Nanobody design against an ASCH domain-containing protein from Nocardioides

Carboxylates are comfortable in water, and a binder that covers them has to make up for the solvation it takes away. That was the problem posed by this site on an ASCH domain-containing protein from Nocardioides, where aspartates and glutamates on helices and loops lay alongside aromatic and aliphatic side chains. The structures described here were computed, as was every verdict on whether a mutation strengthened, weakened or maintained binding; nothing was measured.

Target sequence (possibly one domain of the protein): MSDTESLVAAFWEVAKRRARLSSLPGYFGPSALESLAPPAWSFGDSADGEALLTELLASGSLTSEVPLSDYTDADEALPETGTLGILLDGAGAPVALVVTDEVQVSTAAAGETVSETLRVVYRA

Starting nanobody: QVQLVESGGGLVQAGGSLRLSCAASRSVPRVHKMGWYRQAPGKQRELVADISRRGRINYADSVKGRFTIARDNAKNTAYLQMNSLKPEDTAVYYCNARLKHPFSYNLWGQGTQVTVSS

Co-folded model of the target and the binder:
């Protein structure tokens, strides 16, 4: 087990007890709570990534809007409401449990866009 | 920290050509789309061209037929060949990399000046 995996597992044990996961919109059951930590990820080690992490932690949420073609060109599924993740900082340390709070497809003059809102559920 | 680094800008006469390059300072996984935006003084930043990992390309109408974008997925490097340059192409050109999965966000370069004299 890598050091990151160990840190994520420890973070998850605390987060799943402190967070009210059953009350999250789109959350579909306790099985992710009982056996496996959600996937861990980061905004990376860049100035842009640090700014996004800072904004997310300060405001509690972050919204991204991209063309629908970003998904369809790559044959990728849209994000799903209720998907959990463990957010790492640029050094790889877990700092927050986040959820995909909202996913909307909207029509704009230039075509369809996907809006995804990420929300902090628990922070260390 | 990871940075996108542009090169290849400069001063060129109308009708000339320039080739811009953009590379990440370190390997960055999961780069979905790379592209070039430009901003002239007093104007908003606008898309010039972008290219997806699978090779799908978009161009702004103002550059179609004159500019060609390419990328090297292994090196996370994008190139913009700019031919038949016009004074109206004068701007700071910014490299962009869009990261996706699980959440979409952008990396931006610091920009490289392109100046086209008449």
């Amino acid at each position: 087990m890598s050091d990151t995996e160990s840190l994520v597992a420890a973070f998850w044990e605390v987060a799943k007890r402190r967070a009210r996961l059953s009350s999250l919109p789109g959350y579909f059951g306790p099985s992710a709570l009982e056996s496996l930590a959600p996937p861990a990820w980061s905004f990376g080690d860049s100035a842009d990534g640090e700014a996004l992490l800072t904004e997310l932690l300060a405001s509690g949420s972050l919204t991204s809007e991209v063309p629908l073609s970003d998904y369809t060109d790559a044959d990728e599924a849209l994000p799903e409401t209720g998907t959990l993740g463990i957010l790492l900082d640029g050094a790889g340390a877990p700092v927050a449990l986040v959820v995909t709070d909202e996913v909307q497809v909207s029509t704009a003059a230039a075509g369809e866009t996907v809006s995804e809102t990420l929300r902090v559920v628990y922070r260390a | 920290q990871v940075q996108l680094v542009e090169s290849g800008g400069g001063l060129v006469q109308a009708g000339g050509s320039l080739r811009l390059s953009c590379a990440a300072s370190r390997s960055v996984p999961r780069v979905h789309k790379m592209g070039w935006y430009r901003q002239a003084p007093g104007k908003q930043r606008e898309l010039v061209a972008d290219i997806s990992r699978r090779g799908r390309i978009n161009y702004a109408d103002s550059v179609k037929g004159r500019f060609t974008i390419a990328r090297d997925n292994a090196k996370n490097t994008a190139y913009l060949q700019m031919n038949s340059l016009k004074p109206e192409d004068t701007a700071v050109y910014y490299c962009n990399a869009r990261l996706k999965h699980p959440f979409s966000y952008n990396l931006w370069g610091q920009g490289t000046q392109v100046t086209v004299s008449s």

Numbering runs sequentially along each chain and follows no antibody scheme. In the starting model, the nanobody's CDR1 and CDR2 mostly faced the target's acidic stretch from D70 to D75. CDR3 reached across the target's W41, F43 and the strand around S64, while the nanobody's N-terminus lay near target D45 and E50. Each variant was made from, and compared with, the best design up to that point, called the current lead.

1. R98D, in CDR3, underperformed in silico by a wide margin. The nanobody's R98 had packed against target V66 and formed a salt bridge with target D70. With aspartate there, no reliable complex was predicted, so there were no new contacts to inspect. The likely explanation was that the mutation removed an ion pair and also placed a negative charge next to another. The starting design remained the current lead.

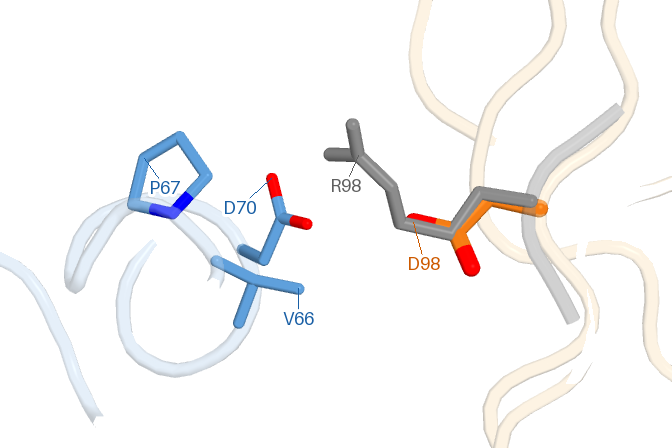
R98D near target V66, P67 and D70, with the variant laid onto the earlier design's pose and, as in all close-ups, the old side chain gray, the new one orange and target residues blue. In every panel, a dashed line is a polar contact in that particular model; some don't hold up in repeat predictions, and the text doesn't count them.

2. R26S, in CDR1, came out far behind in the prediction. The arginine had formed a salt bridge with D45 on a target loop, and the serine variant could not be placed on the target with confidence. Serine is short and uncharged, so it presumably could replace neither the reach nor the attraction of the guanidinium group. R26 was kept.

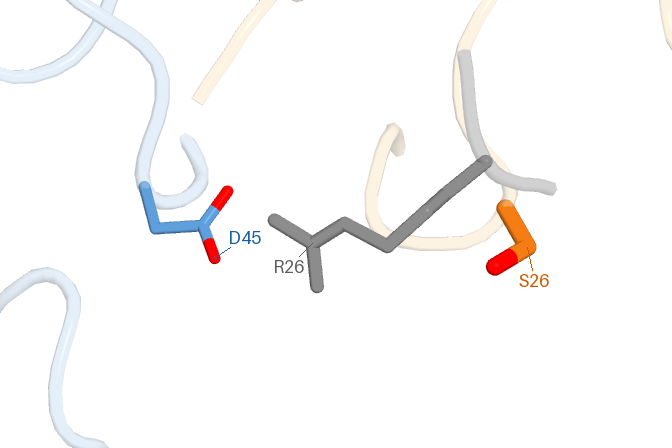
The R26S mutation beside target D45.

3. R53A in CDR2, together with Y105F in CDR3, was computed to be favorable. Position 53 had no stable contact with the target as either arginine or alanine. The nanobody's Y105 had rested on target F43 and L52 and made a hydrogen bond to the F43 backbone. F105 kept the packing without that bond, and the nanobody's R54 also lost its hydrogen bond to the backbone of target A74. A plain phenyl ring may have suited these nonpolar neighbors, but the contacts showed no obvious gain, and neither mutation was tested alone. Both went into the current lead.

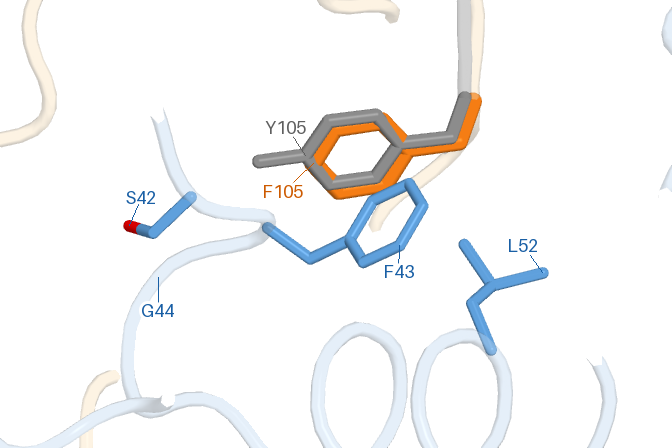
Y105F with target S42, F43, G44 and L52.

4. H101V, in CDR3, outperformed the current lead in silico. The histidine had made no consistent contact, whereas the valine packed against target W41. A small branched hydrocarbon can cover part of an indole ring without burying polar atoms, which plausibly accounted for the gain. It came despite the loss of a contact between nanobody K100 and target D70, and of the hydrogen bond from the nanobody's S104 backbone to target S64. V101 was carried forward.

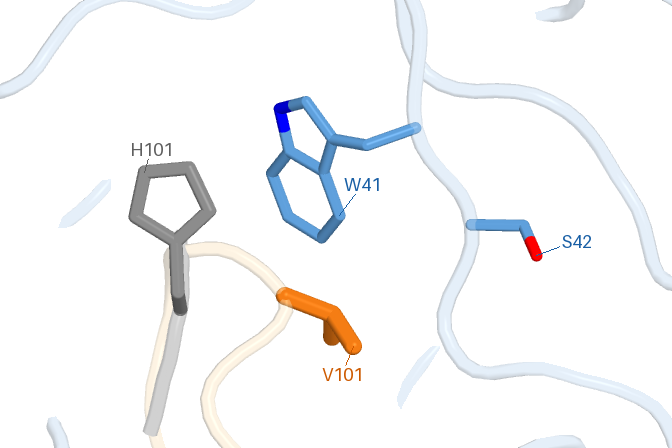
H101V next to target W41 and S42.

5. K33R in CDR1, combined with P102G in CDR3, came out far ahead in the prediction. The nanobody's K33 had paired with target D70, and R33 bridged both D70 and D73, as a broad guanidinium group can do with neighboring carboxylates on a helix. P102 had leaned on target W41, while G102 only grazed W41 and E116. The partner of target E76 also changed, with nanobody R30 forming a salt bridge as K100 gave one up, and nanobody H32 lost its hydrogen bond and packing with D70. Better charge pairing and a freer CDR3 backbone were both reasonable explanations, and their shares could not be separated. The double mutant became the current lead.

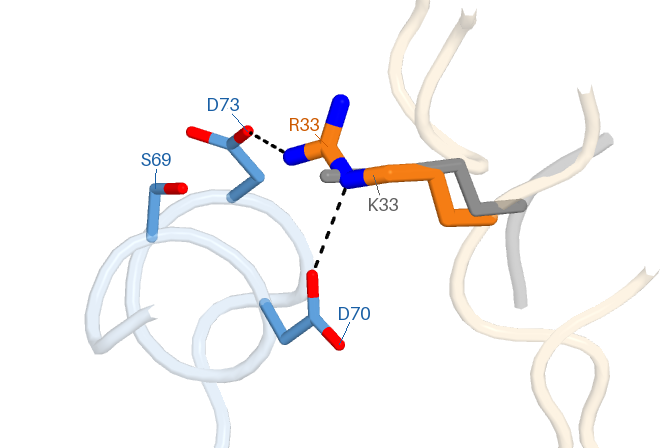
K33R with target S69, D70 and D73.

6. R30T in CDR1, paired with S104P in CDR3, was computed to be strongly unfavorable. The nanobody's R30 had formed a salt bridge with target E76, whereas T30 lay against target P39 in a shifted binding pose. S104 had only brushed target S64, V66 and Y71, and P104 packed on V66. The shifted complex also lacked the hydrogen bond from nanobody Q1 to target E50 and the contact of nanobody L107 with target D48. Losing the ion pair may have let the binder slip, although this variant alone could not assign the blame. Neither mutation was adopted.

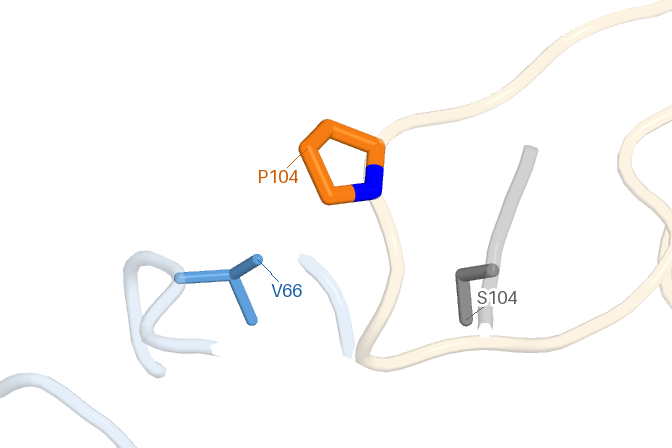
S104P near target V66, with the old binder laid onto the new pose.

7. S104P on its own came out about level with the current lead in the prediction. Proline turned the serine's glancing contacts into packing against target S64 and V66. Elsewhere, nanobody H32 and A53 settled against target D70 and A74 respectively, and nanobody R54 gained a hydrogen bond to the backbone of target T72. These additions brought no net benefit, a reminder that more contacts need not mean better predicted binding. The lead kept S104, and suspicion for the previous result moved toward R30T.

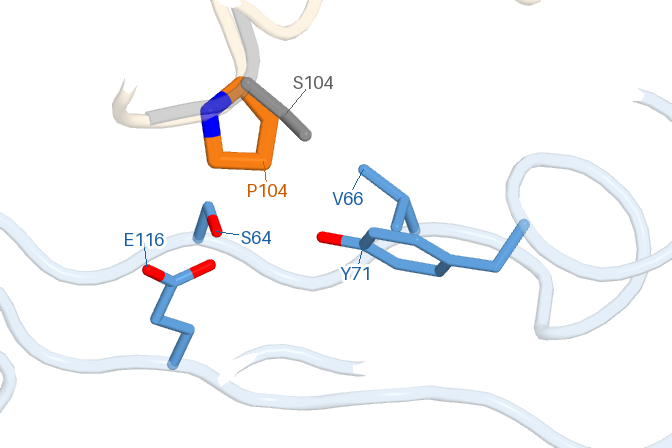
S104P with target S64, V66, Y71 and E116.

8. S52G, in CDR2, was computed to be roughly neutral. The serine had packed against target D73, which the glycine scarcely reached, while the adjacent nanobody A53 gained a contact with target A74. The serine probably contributed little, perhaps because the nanobody's R33 and R56 already supplied D73 with charged partners. The current lead stayed as it was.

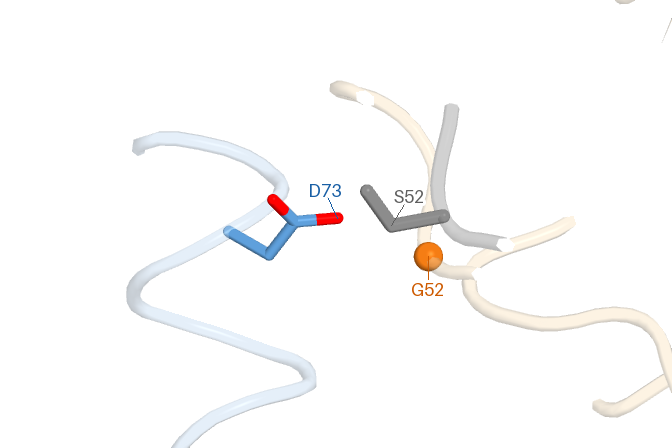
S52G beside target D73.

9. R30T by itself underperformed heavily in silico. The salt bridge to target E76 disappeared, and the threonine found no lasting contact in its place. Since S104P alone had been neutral, R30T was enough to account for the drop in variant 6. A short, uncharged side chain apparently could not do the arginine's job at this part of CDR1, and R30 was retained.

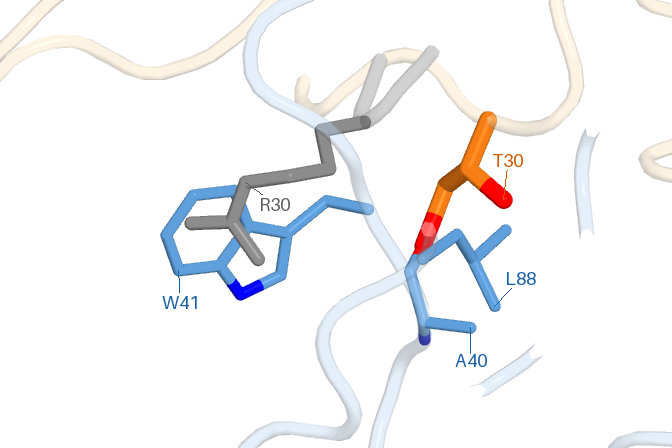
R30T with target A40, W41 and L88, the old binder laid onto the new pose.

10. R54G in CDR2, together with F103I in CDR3, fell far behind in the prediction. The nanobody's R54 had lain against target D73 and A74, which glycine hardly touched. F103 had occupied a broad patch formed by target W41, F43, L62, T63, S64, E116 and L118, while I103 reached only F43 and S64. A new contact between nanobody H32 and target D70 did not compensate. Isoleucine is hydrophobic too, but it seemed to lack the size and flat face needed to cover this patch. R54G could also have contributed, and both mutations were dropped.

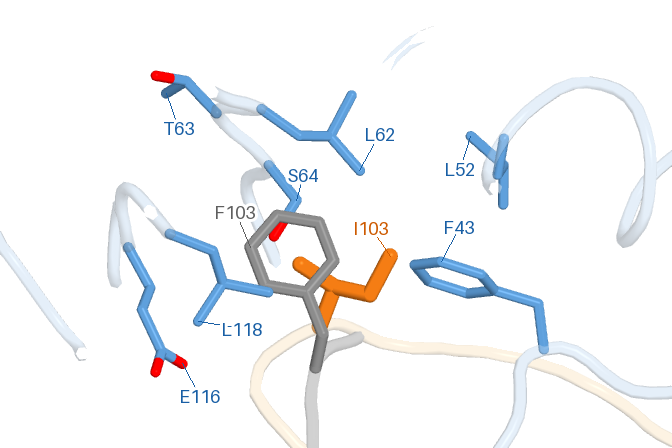
F103I among target F43, L52, L62, T63, S64, E116 and L118.

11. R54A in CDR2, combined with R98L in CDR3, was computed to be unfavorable. The nanobody's A54 still touched target D73 but no longer A74. L98 preserved the packing on target V66 and lost the salt bridge to D70. Nanobody H32 gained contacts with V66 and D70, and the S104 backbone again bonded to target S64. However, nanobody Q1 lost its hydrogen bond to target E50, and K100 left target Y71. The decline was milder than with R98D, consistent with leucine mimicking arginine's hydrocarbon stem without repelling D70, though the different background and the second mutation limited that comparison. The lead kept both arginines.

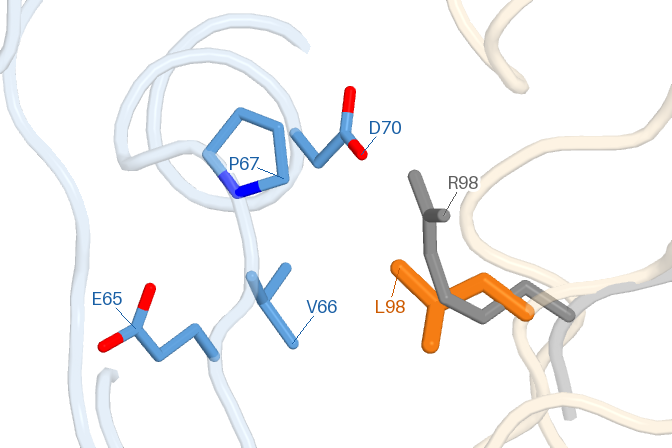
R98L with target E65, V66, P67 and D70.

12. P29L, in CDR1, underperformed sharply in silico. The proline had no persistent target contact, and the leucine made only marginal ones with target A40, W41 and L88. Meanwhile, the salt bridge from nanobody R26 to target D45 and the hydrogen bond from Q1 to target E50 were lost. Proline restricts backbone geometry, so it may have held CDR1 in a shape that aimed the nearby arginines at their partners. P29 stayed in the lead.

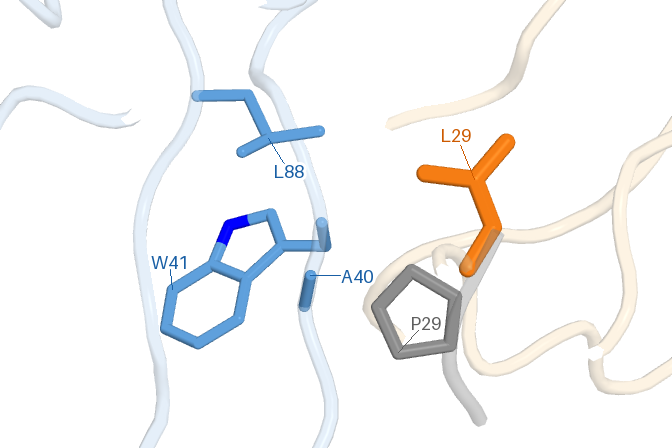
P29L near target A40, W41 and L88, with the old binder laid onto the new pose.

13. R54A in CDR2, this time with S104P in CDR3, came out far behind in the prediction. In the lead, R54 had packed on target D73 and A74, and S104 had lightly touched target S64, V66 and Y71. The double mutant gave no trustworthy pose. Because S104P alone was tolerated, the result implicated R54A or the combination, possibly through the loss of positive charge near an acidic surface. R54A had been less damaging alongside R98L, however, so its cost seemed to depend on context. The current lead was unchanged.

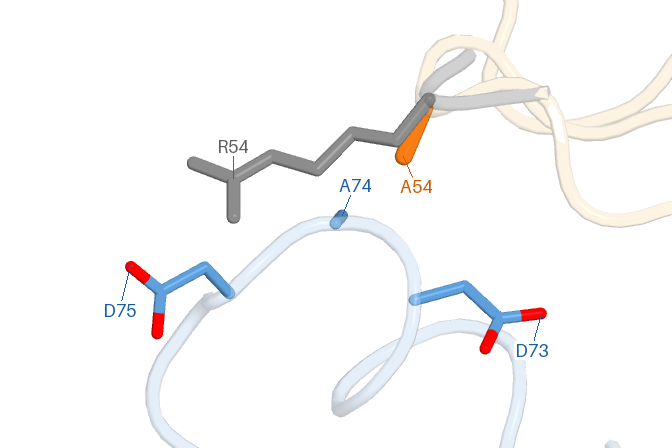
R54A with target D73, A74 and D75, the variant laid onto the earlier design's pose.

14. R30K in CDR1, together with N106L in CDR3, was computed to be very unfavorable. The nanobody's K30 still touched target E76 but did not form the arginine's salt bridge. Position 106 only skimmed target D48 as either asparagine or leucine. Nanobody H32 and A53 picked up contacts with target D70 and A74, while the Q1 bond to target E50 and the K100 packing on target Y71 were lost. Read alongside R30T, this suggested that arginine's geometry mattered as well as its charge, though a leucine beside an aspartate may have carried its own cost. Neither mutation was kept.

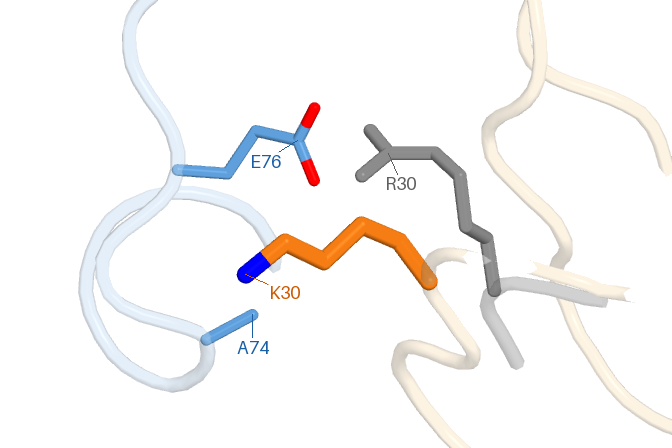
R30K with target A74 and E76.

15. G102N and F103W, adjacent in CDR3, underperformed the current lead by a large margin in silico. G102 had made only slight contact with target W41 and E116, while F103 had covered the patch running from target W41 and F43 to L118. No dependable complex was predicted for the variant. Tryptophan may have been too bulky for that space, or asparagine may have disturbed the turn that presented the ring, and the two effects could not be distinguished. The lead kept G102 and F103.

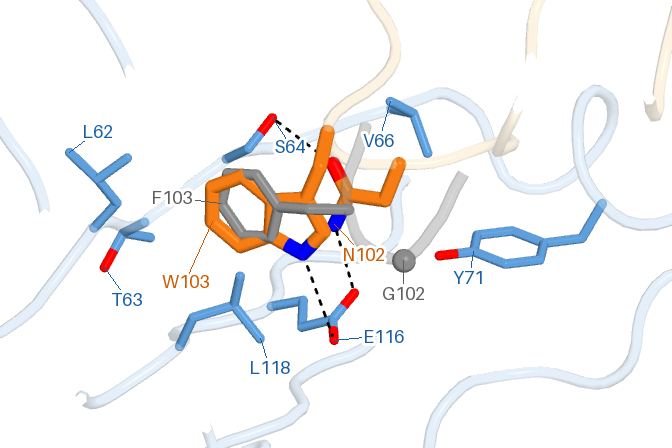
F103W and G102N with target L62, T63, S64, V66, Y71, E116 and L118.

The best design overall was variant 5, carrying K33R, R53A, H101V, P102G and Y105F. It came out far ahead of the starting nanobody in the prediction, and its interface was modelled with confidence.

Final nanobody: QVQLVESGGGLVQAGGSLRLSCAASRSVPRVHRMGWYRQAPGKQRELVADISARGRINYADSVKGRFTIARDNAKNTAYLQMNSLKPEDTAVYYCNARLKVGFSFNLWGQGTQVTVSS

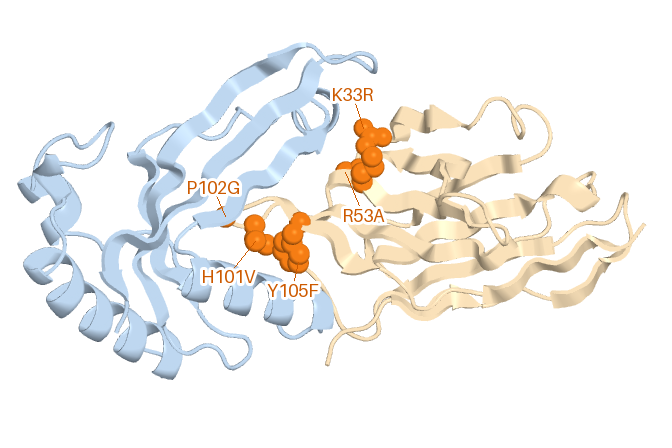
The whole final complex, with the target pale blue, the binder pale orange and side chains that differ from the start shown as orange spheres.

For the acidic parts of this target, the predictions favored well-placed arginines on the nanobody: R26 for target D45, R30 for E76, R98 for D70, and R33 for both D70 and D73. R26, R30 and R98 had support from single mutations, while R33 arrived together with G102. Nanobody R54 and R56 also lay against target D73, and every variant lacking R54 fell behind, though each carried a second mutation.

For the nonpolar parts, the predictions favored close-fitting hydrophobic side chains in CDR3: V101 on target W41, F103 across the patch bounded by W41, F43, L62 and L118, and F105 on F43 and L52. They also favored keeping P29, probably for loop shape, and were indifferent to glycine at nanobody position 52 or proline at 104 when each was introduced alone. They disfavored an acid facing target D70, short neutral residues in place of the salt-bridging CDR1 arginines and, on evidence from double mutants only, lysine at position 30 or a smaller or larger replacement for F103.